Q: What is the target?

A: It is a CsoR family transcriptional regulator from an unclassified Spirochaetota bacterium, possibly just one domain of the protein.

Q: The binder is an antibody Fv, numbered sequentially along each chain.

Target sequence: MAHDEQACTACCRKTERPDELKKALDARLARIEGQARGLRRLIAEDAYCDEVLAQISAARAALGKASLVVLEHHMKHCLIDRVRAGDDDIVEELVVTLGRMI

Starting design: VH: QVHLVQSGAEVKEPGSSVTVSCKASGGSFRNYIISWVRQAPGQGLEWMGGILPSRGKATSAQRFQGRVTFTADESTTTVYMDLSSLRSDDTAVYYCAREGNRDYNSPYYTPIDGLESWGQGTLVTVSS VL: EIVMTQSPATLSLSSGERATLSCRASRSVLKFLAWYQQKPGQAPRLLIYDASNRATGFSARFAGSGSGTEFTLTISSLQSEDSAIYYCQQTLELLLLTFGQGTKVEIK

Backbone model:
């Protein structure tokens, strides 16, 4: 059977420590949902452009903090184990992932 | 800047319940997490739980689960803490506090990770 | 639950000295760490957020540092009005916050 798609490593495809990651992310994501709803209200109320852009910037910063939580979890539970197992490709995968976040 | 005003001091019998209210004015309410923190006489700060009013999402510290409920009324911009089955070691000052907003040049929803606005505190005394 | 441990319990120093307060988390909280100042009879005041960002209304004499599990609050030239109890708090889990037990700073 031929496989042209890249196989995901165990770390990339597994659910790991969902309770700890969920606890660190849940309230942050709920707050971001509220920020998005607030942004919709500002638009509907014809808020000044600077106000709208400040809220977009705040939401981007909040997502940035959430991504750091995910990244730390990935590094602790996937990257270190794969490097110790001799899988040097994980470093290149991480660089690609970080490039998408910048 | 948001101002948090709490209901007045309470004296309670063991086994009863108390409701402490916290009214927010002068700032955003619904998109910020409101926490409840208590401090027994001579003791440190103890986080009890919190609520995100826009979602009605509330969580309590494990030691209070089953005894505490947090609710919010967006129409009056008020949050409530209901603590039941009171014991003498529940005697404390109870604070509500809202997570902060970046002060720099922005009156908008720019939350920071920290409890910036605090109510004046509500002394709840549980007689022995 | 993330446990926050502060040291020392009490710090007695002369005016003008440098105060160093420590806070340790039971596991990494990245830079999601706040500091509070509380004076007798008052509610706490937010002093530092995100480990190193000073809140409005505090002098540059206050500086926060650290990441992961080890954090420090420094008061570079202790003034009489700095006499207070200081609490650290992890903010990694926004609806499951925990405080350290506090460090009392006294002026001799």
């Amino acid at each position: 059977m031929a496989h042209d798609e890249q196989a995901c490593t165990a770390c990339c495809r597994k659910t790991e420590r969902p309770d700890e990651l969920k606890k660190a992310l849940d309230a942050r994501l709920a707050r971001i949902e509220g920020q998005a709803r607030g942004l919709r209200r500002l638009i509907a109320e014809d808020a000044y452009c600077d106000e709208v852009l400040a809220q977009i910037s705040a939401a981007r910063a909040a997502l940035g903090k959430a991504s750091l939580v995910v990244l730390e979890h990935h590094m602790k539970h996937c990257l270190i184990d794969r490097v110790r197992a001799g899988d040097d490709d994980i470093v290149e995968e991480l660089v690609v992932t970080l490039g998408r976040m910048i | 800047q948001v101002h948090l005003v709490q209901s007045g001091a309470e004296v309670k019998e063991p086994g009863s319940s108390v409701t402490v209210s916290c009214k927010a004015s002068g700032g955003s309410f619904r998109n910020y997490i409101i926490s409840w923190v208590r401090q027994a006489p001579g003791q440190g700060l103890e986080w009890m739980g919190g609520i995100l009013p826009s979602r009605g999402k509330a969580t309590s510290a494990q030691r209070f689960q089953g005894r505490v409920t947090f609710t919010a009324d967006e129409s009056t911009t008020t949050v409530y803490m209901d603590l039941s089955s009171l014991r003498s070691d529940d005697t404390a000052v109870y604070y509500c506090a809202r997570e902060g907003n970046r002060d720099y040049n922005s009156p908008y929803y720019t939350p920071i990770d920290g409890l910036e606005s605090w109510g004046q505190g509500t002394l709840v005394t549980v007689s022995s | 639950e993330i446990v926050m441990t502060q040291s020392p319990a009490t710090l007695s120093l002369s005016s003008g000295e440098r105060a160093t307060l420590s806070c340790r988390a039971s596991r990494s909280v990245l830079k999601f760490l706040a500091w509070y100042q509380q004076k007798p009879g008052q509610a706490p005041r937010l002093l530092i957020y995100d480990a190193s960002n000073r809140a409005t209304g505090f002098s540059a004499r206050f500086a926060g540092s650290g990441s992961g599990t080890e954090f420090t609050l420094t008061i570079s030239s202790l003034q009489s009005e700095d006499s207070a109890i200081y609490y650290c708090q992890q903010t990694l889990e926004l609806l499951l916050l925990t405080f350290g037990q506090g460090t009392k700073v006294e002026i001799k």

Where is the site?

A: It is a helical surface that includes the target's basic R28, R31, R37 and K65, acidic D26, E33 and E72, and small A27, A30 and G34. All structures and binding outcomes here are computational estimates, and none has been measured.

Q: What does the first round, heavy-chain N31->S, do?

A: N31, in CDR-H1, lies against target G34 and hydrogen-bonds to its backbone. Predicted binding is weaker with serine. It keeps the hydrogen bond but shifts toward target Q35, so asparagine may fill the space over glycine better.

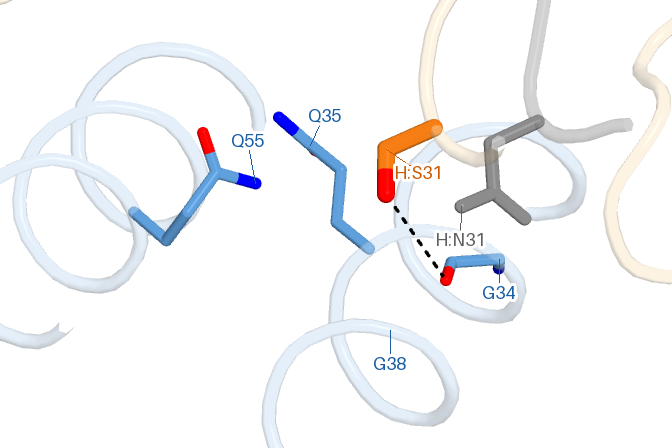
Heavy-chain N31->S near target G34, Q35, G38 and Q55, with the old side chain gray, the new one orange and target residues blue. Throughout, dashed lines are the polar contacts of just the one model drawn; the description keeps to bonds found in a majority of the models.

Q: And heavy-chain E99->A?

A: E99, in CDR-H3, rests against target R31 and forms a salt bridge with it. The mutation is predicted to be harmful. Alanine makes no lasting contact, and the missing charge pair is the likely cost.

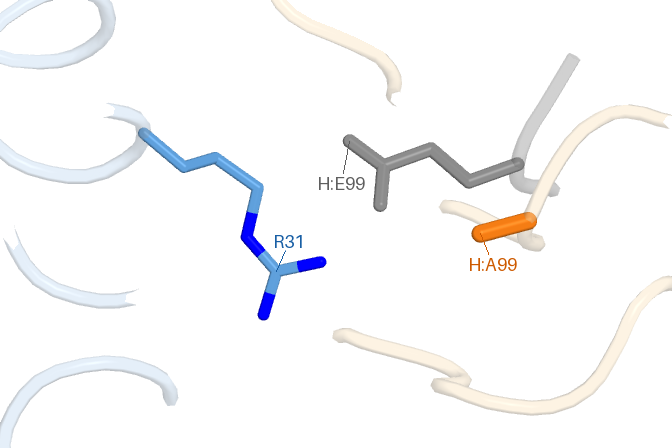
Heavy-chain E99->A beside target R31.

Q: What about light-chain L92->R?

A: L92, in CDR-L3, touches target A24. Predicted binding is about the same, so the starting design stays. Arginine forms a salt bridge with target E72, perhaps offset by lost packing on A24 and rearranged CDR-H3 contacts.

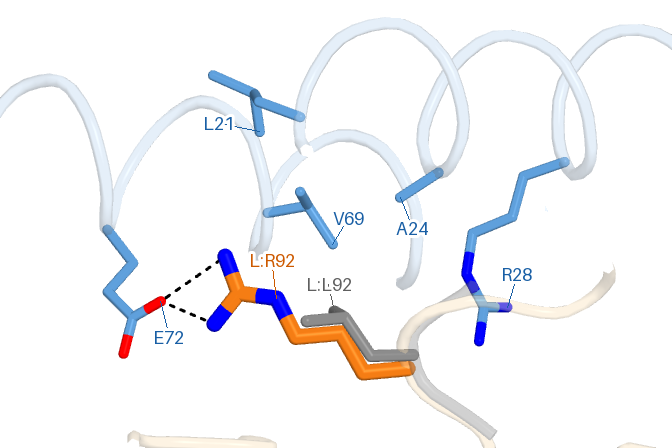
Light-chain L92->R among target L21, A24, R28, V69 and E72.

Q: How does light-chain S28->K fare?

A: S28, in CDR-L1, hydrogen-bonds to target E72. The mutation is predicted to be harmless, but brings no gain and is not kept. Lysine only grazes E72, so the opposite charges apparently never settle into a pair.

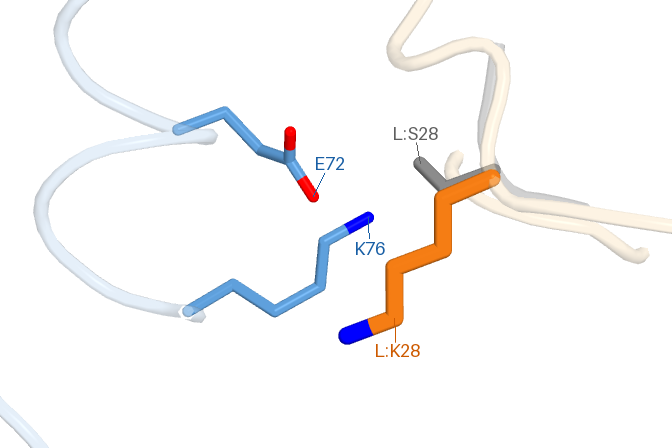
Light-chain S28->K near target E72 and K76.

Q: What happens with light-chain L96->I?

A: L96, in CDR-L3, just brushes target K23. The modelled interface deteriorates. Isoleucine touches K23 just as lightly, so local contacts do not explain it, although heavy-chain Y108 and Y109 shift on the target.

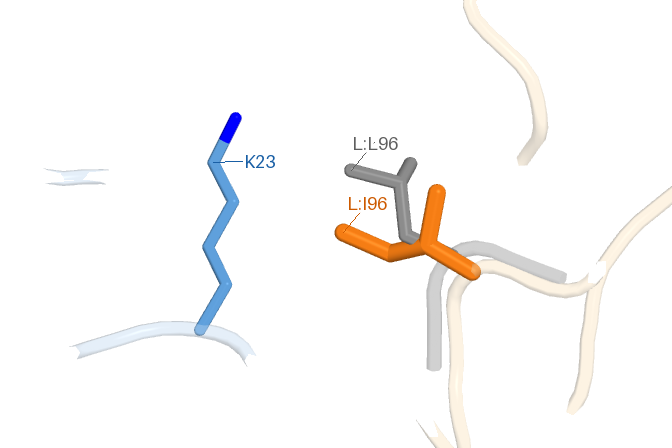
Light-chain L96->I beside target K23.

Q: What about heavy-chain E99->R?

A: This replaces the acidic partner of target R31 with a base. Predicted binding is far weaker, and the model cannot place the antibody with confidence. Repulsion between the arginines is a plausible cause.

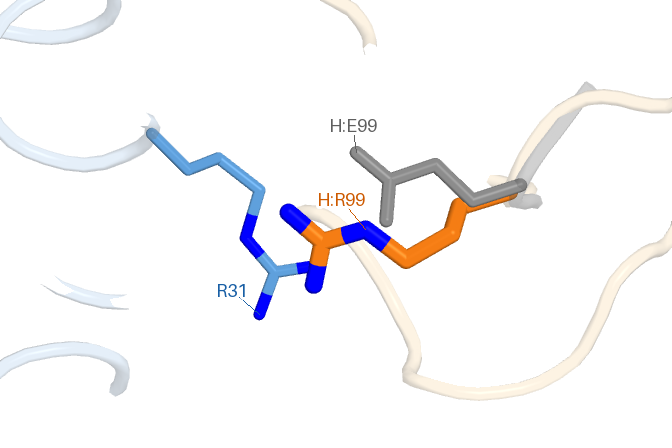
Heavy-chain E99->R beside target R31, laid onto the earlier design's pose.

Q: And light-chain L95->I?

A: L95, in CDR-L3, sits against target A27. The swap is predicted to be harmful. Isoleucine only skims target K23 and A27, and light-chain S28 loses its hydrogen bond to E72. Branching nearer the backbone probably suits this spot less well.

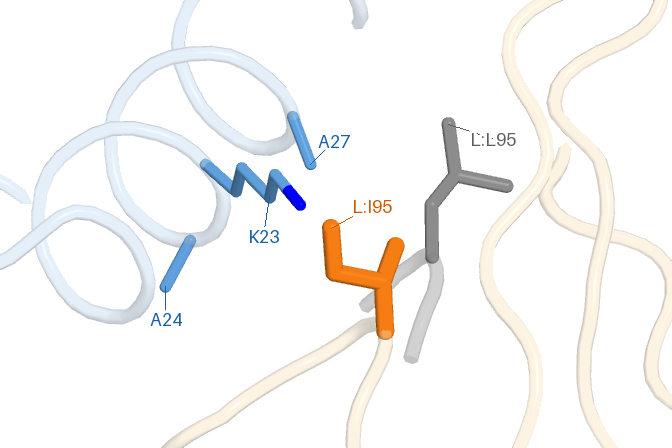
Light-chain L95->I near target K23, A24 and A27.

Q: What does light-chain L92->E do?

A: The leucine on target A24 becomes an acid, and predicted binding is weaker. Glutamate lands near the like charge of target E72. Since arginine is tolerated here, the sign of the charge probably matters more than the loss of leucine.

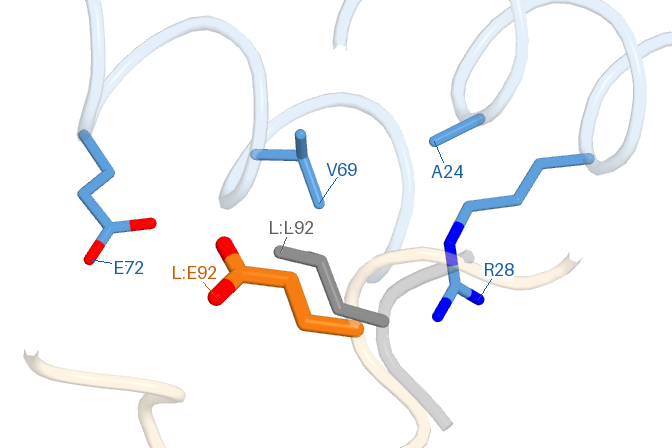
Light-chain L92->E among target A24, R28, V69 and E72.

Q: How about heavy-chain I33->F?

A: I33, in CDR-H1, has no consistent contact with the target. The modelled interface deteriorates sharply, leaving no reliable binding arrangement. Contacts cannot explain this, though the ring might crowd neighbouring loops.

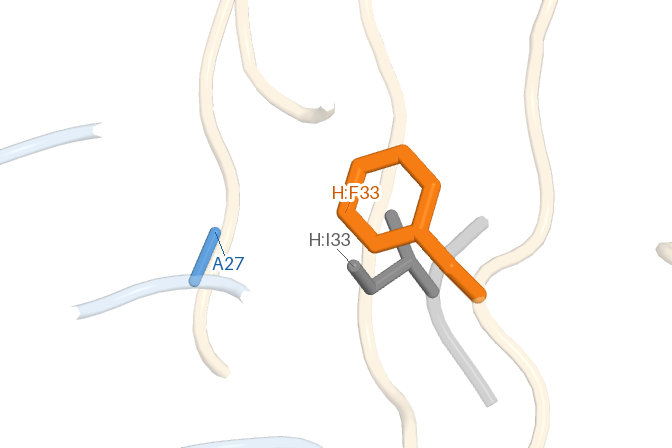
Heavy-chain I33->F near target A27.

Q: And heavy-chain L52->F?

A: L52, in CDR-H2, leans on target A30. Predicted binding hardly changes, and the starting design remains the best design so far. The ring reaches both A30 and R31, but heavy-chain E99 and N31 lose packing, which may cancel the gain.

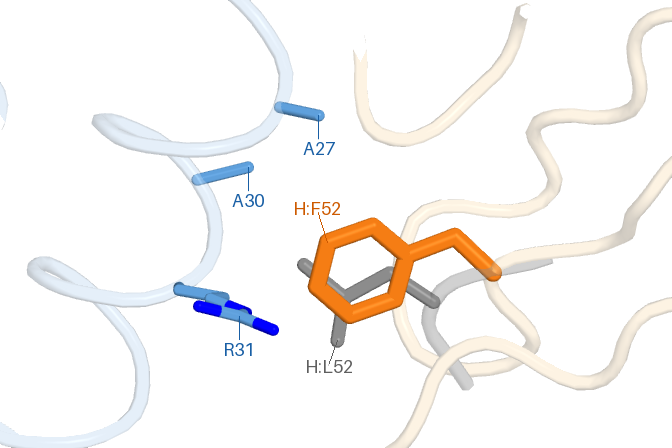
Heavy-chain L52->F near target A27, A30 and R31.

Q: What happens with heavy-chain P111->F?

A: P111, in CDR-H3, touches target R31. Predicted binding is stronger, and this becomes the best design so far. Phenylalanine spans R31 and Q35, probably because a broad ring can cover their long side chains. Light-chain R27 also gains a salt bridge with target E20.

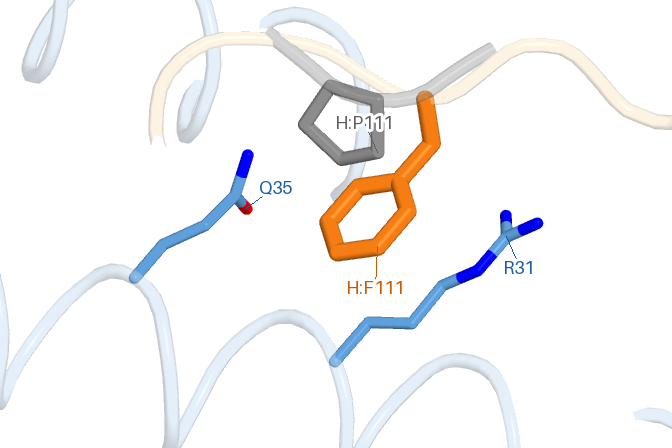
Heavy-chain P111->F beside target R31 and Q35.

Q: With F111 in place, what does heavy-chain R30->V do?

A: R30, in CDR-H1, sits near target R37, another positive charge. The modelled interface improves, so V30 joins F111 in the best design so far. Valine makes no lasting contact, which suggests the benefit is relief from repulsion. Heavy-chain Y109 also settles against target G38.

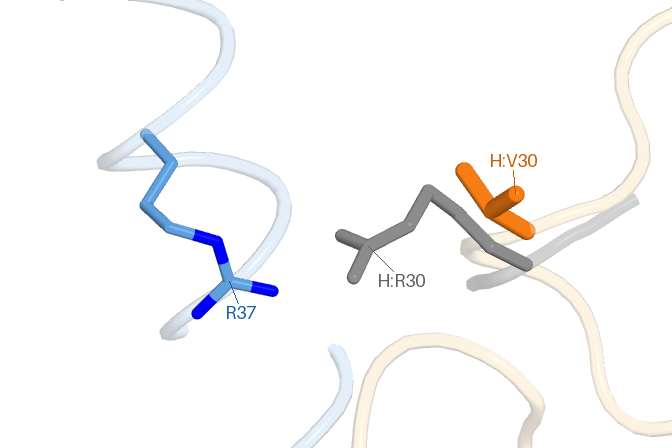
Heavy-chain R30->V near target R37.

Q: What about heavy-chain F111->P in that design?

A: This removes the ring from target R31 and Q35. The reversal is predicted to be harmful, so F111 stays. Proline reaches only R31, and heavy-chain P107 loses the contacts it has by now with target R41, L42 and E51. The ring may help position the whole loop.

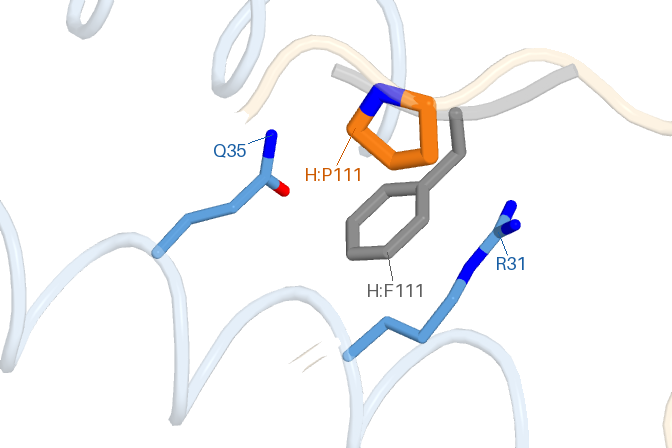
Heavy-chain F111->P beside target R31 and Q35.

Q: And heavy-chain I33->V?

A: I33 now lightly touches target A27 and R31. Predicted binding is much weaker. Valine loses that touch, and heavy-chain P107 leaves target R41 and E51. With both larger and smaller replacements faring badly, isoleucine may be a closely fitted support for the loops.

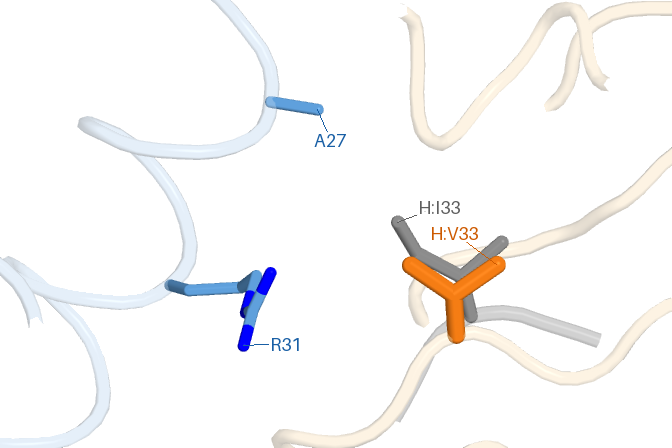
Heavy-chain I33->V near target A27 and R31.

Q: How does heavy-chain N31->S fare in this background?

A: N31 still lies against target G34. The modelled interface deteriorates greatly. Serine scarcely reaches G34, and heavy-chain P107 loses its hold on target R41, L42 and E51. Again, the shorter side chain seems to cover glycine poorly.

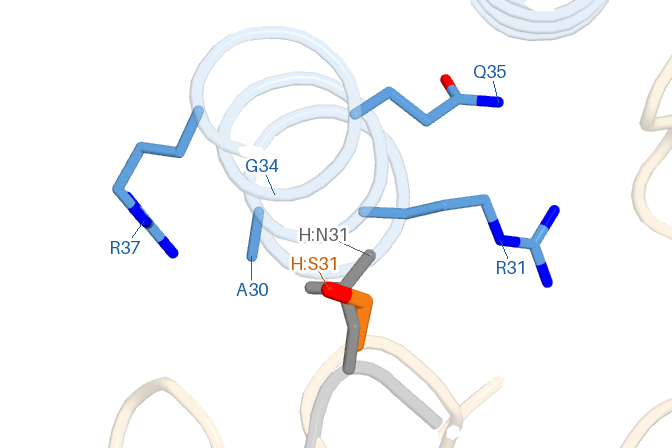
Heavy-chain N31->S among target A30, R31, G34, Q35 and R37.

Q: What about heavy-chain E99->D?

A: E99 retains its salt bridge to target R31. Shortening it is predicted to be harmful. Aspartate keeps the bridge, but heavy-chain P107 again loses its contacts. Reach probably matters alongside charge, as a shorter acid may pull CDR-H3 out of position.

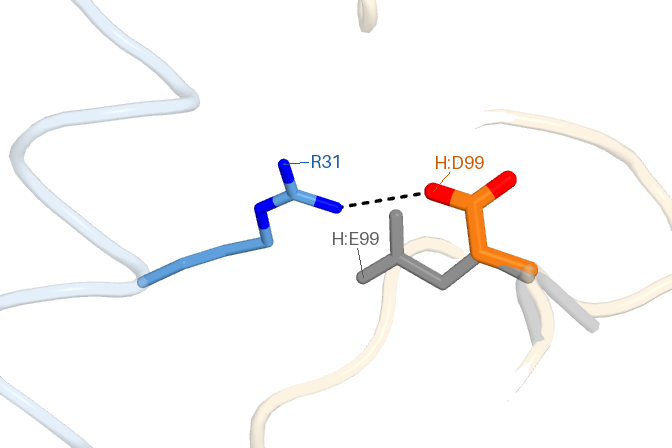
Heavy-chain E99->D beside target R31.

Q: And light-chain L94->H?

A: L94, in CDR-L3, nestles against target A27, R28 and R31. Predicted binding is far weaker. Histidine hydrogen-bonds to both arginines but leaves A27, while heavy-chain L52 comes off target A30 and P107 off R41 and L42. The new bonds apparently cannot replace leucine's nonpolar fit.

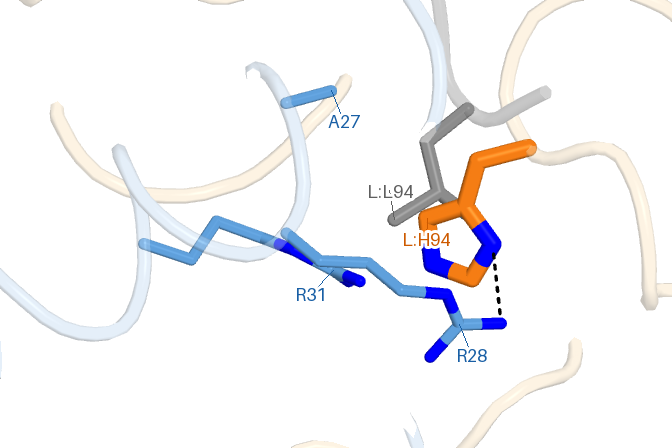
Light-chain L94->H among target A27, R28 and R31.

Q: What does light-chain L96->I do in this background?

A: L96 now rests against target K23. The modelled interface deteriorates. Isoleucine keeps that contact, while heavy-chain P107 loses its hydrogen bond to target R41 and Y108 leaves E51. As before, the effect seems indirect.

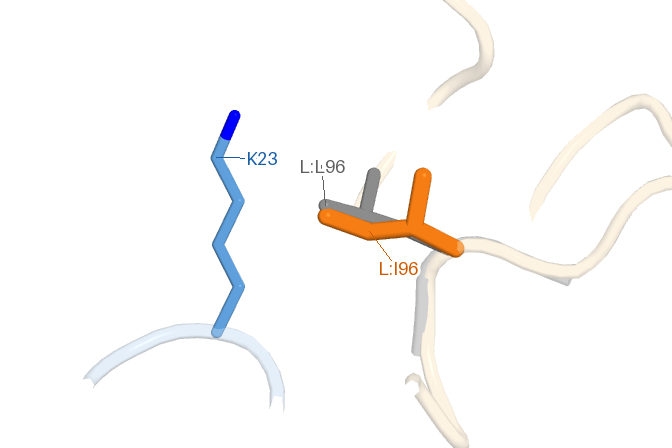
Light-chain L96->I beside target K23.

Q: Which design is best overall?

A: It is the one carrying heavy-chain P111->F and R30->V. Its predicted binding is far stronger than the starting design's, and confidence in the modelled interface is moderate.

Final design: VH: QVHLVQSGAEVKEPGSSVTVSCKASGGSFVNYIISWVRQAPGQGLEWMGGILPSRGKATSAQRFQGRVTFTADESTTTVYMDLSSLRSDDTAVYYCAREGNRDYNSPYYTFIDGLESWGQGTLVTVSS VL: EIVMTQSPATLSLSSGERATLSCRASRSVLKFLAWYQQKPGQAPRLLIYDASNRATGFSARFAGSGSGTEFTLTISSLQSEDSAIYYCQQTLELLLLTFGQGTKVEIK

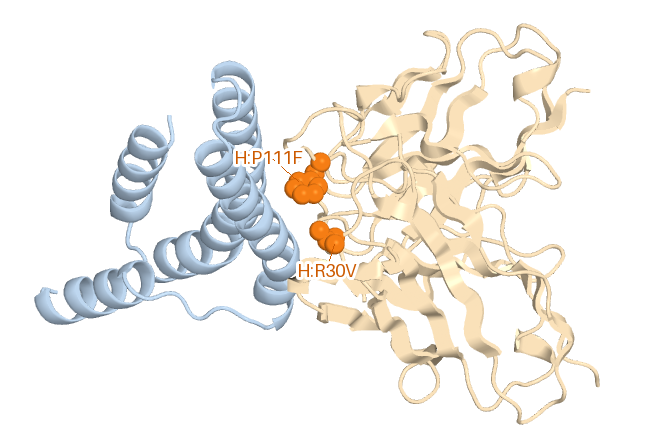
The final complex, with the target pale blue, the binder pale orange and side chains that differ from the start as orange spheres.

Q: What does this target want from a binder?

A: The predictions favor acids facing its basic centre. Heavy-chain E99 pairs with target R31 and does better than a shorter, neutral or basic replacement. Heavy-chain D113 pairs with R28, R31 and K65, and light-chain D50 with K65, though neither is varied here.

They also favor close packing: an aromatic ring at heavy-chain 111 over target R31 and Q35, asparagine at heavy-chain 31 over G34, and leucines at light-chain 94 and 95 around A27. Heavy-chain P107, Y108 and Y109 extend the modelled interface toward target R41, E51 and Q55.

They disfavor like charges, whether arginine at heavy-chain 30 near target R37 or glutamate at light-chain 92 near E72, as well as histidine at light-chain 94. Heavy-chain I33 and light-chain L96 are best left alone, since even conservative swaps at these lightly contacting positions weaken predicted binding.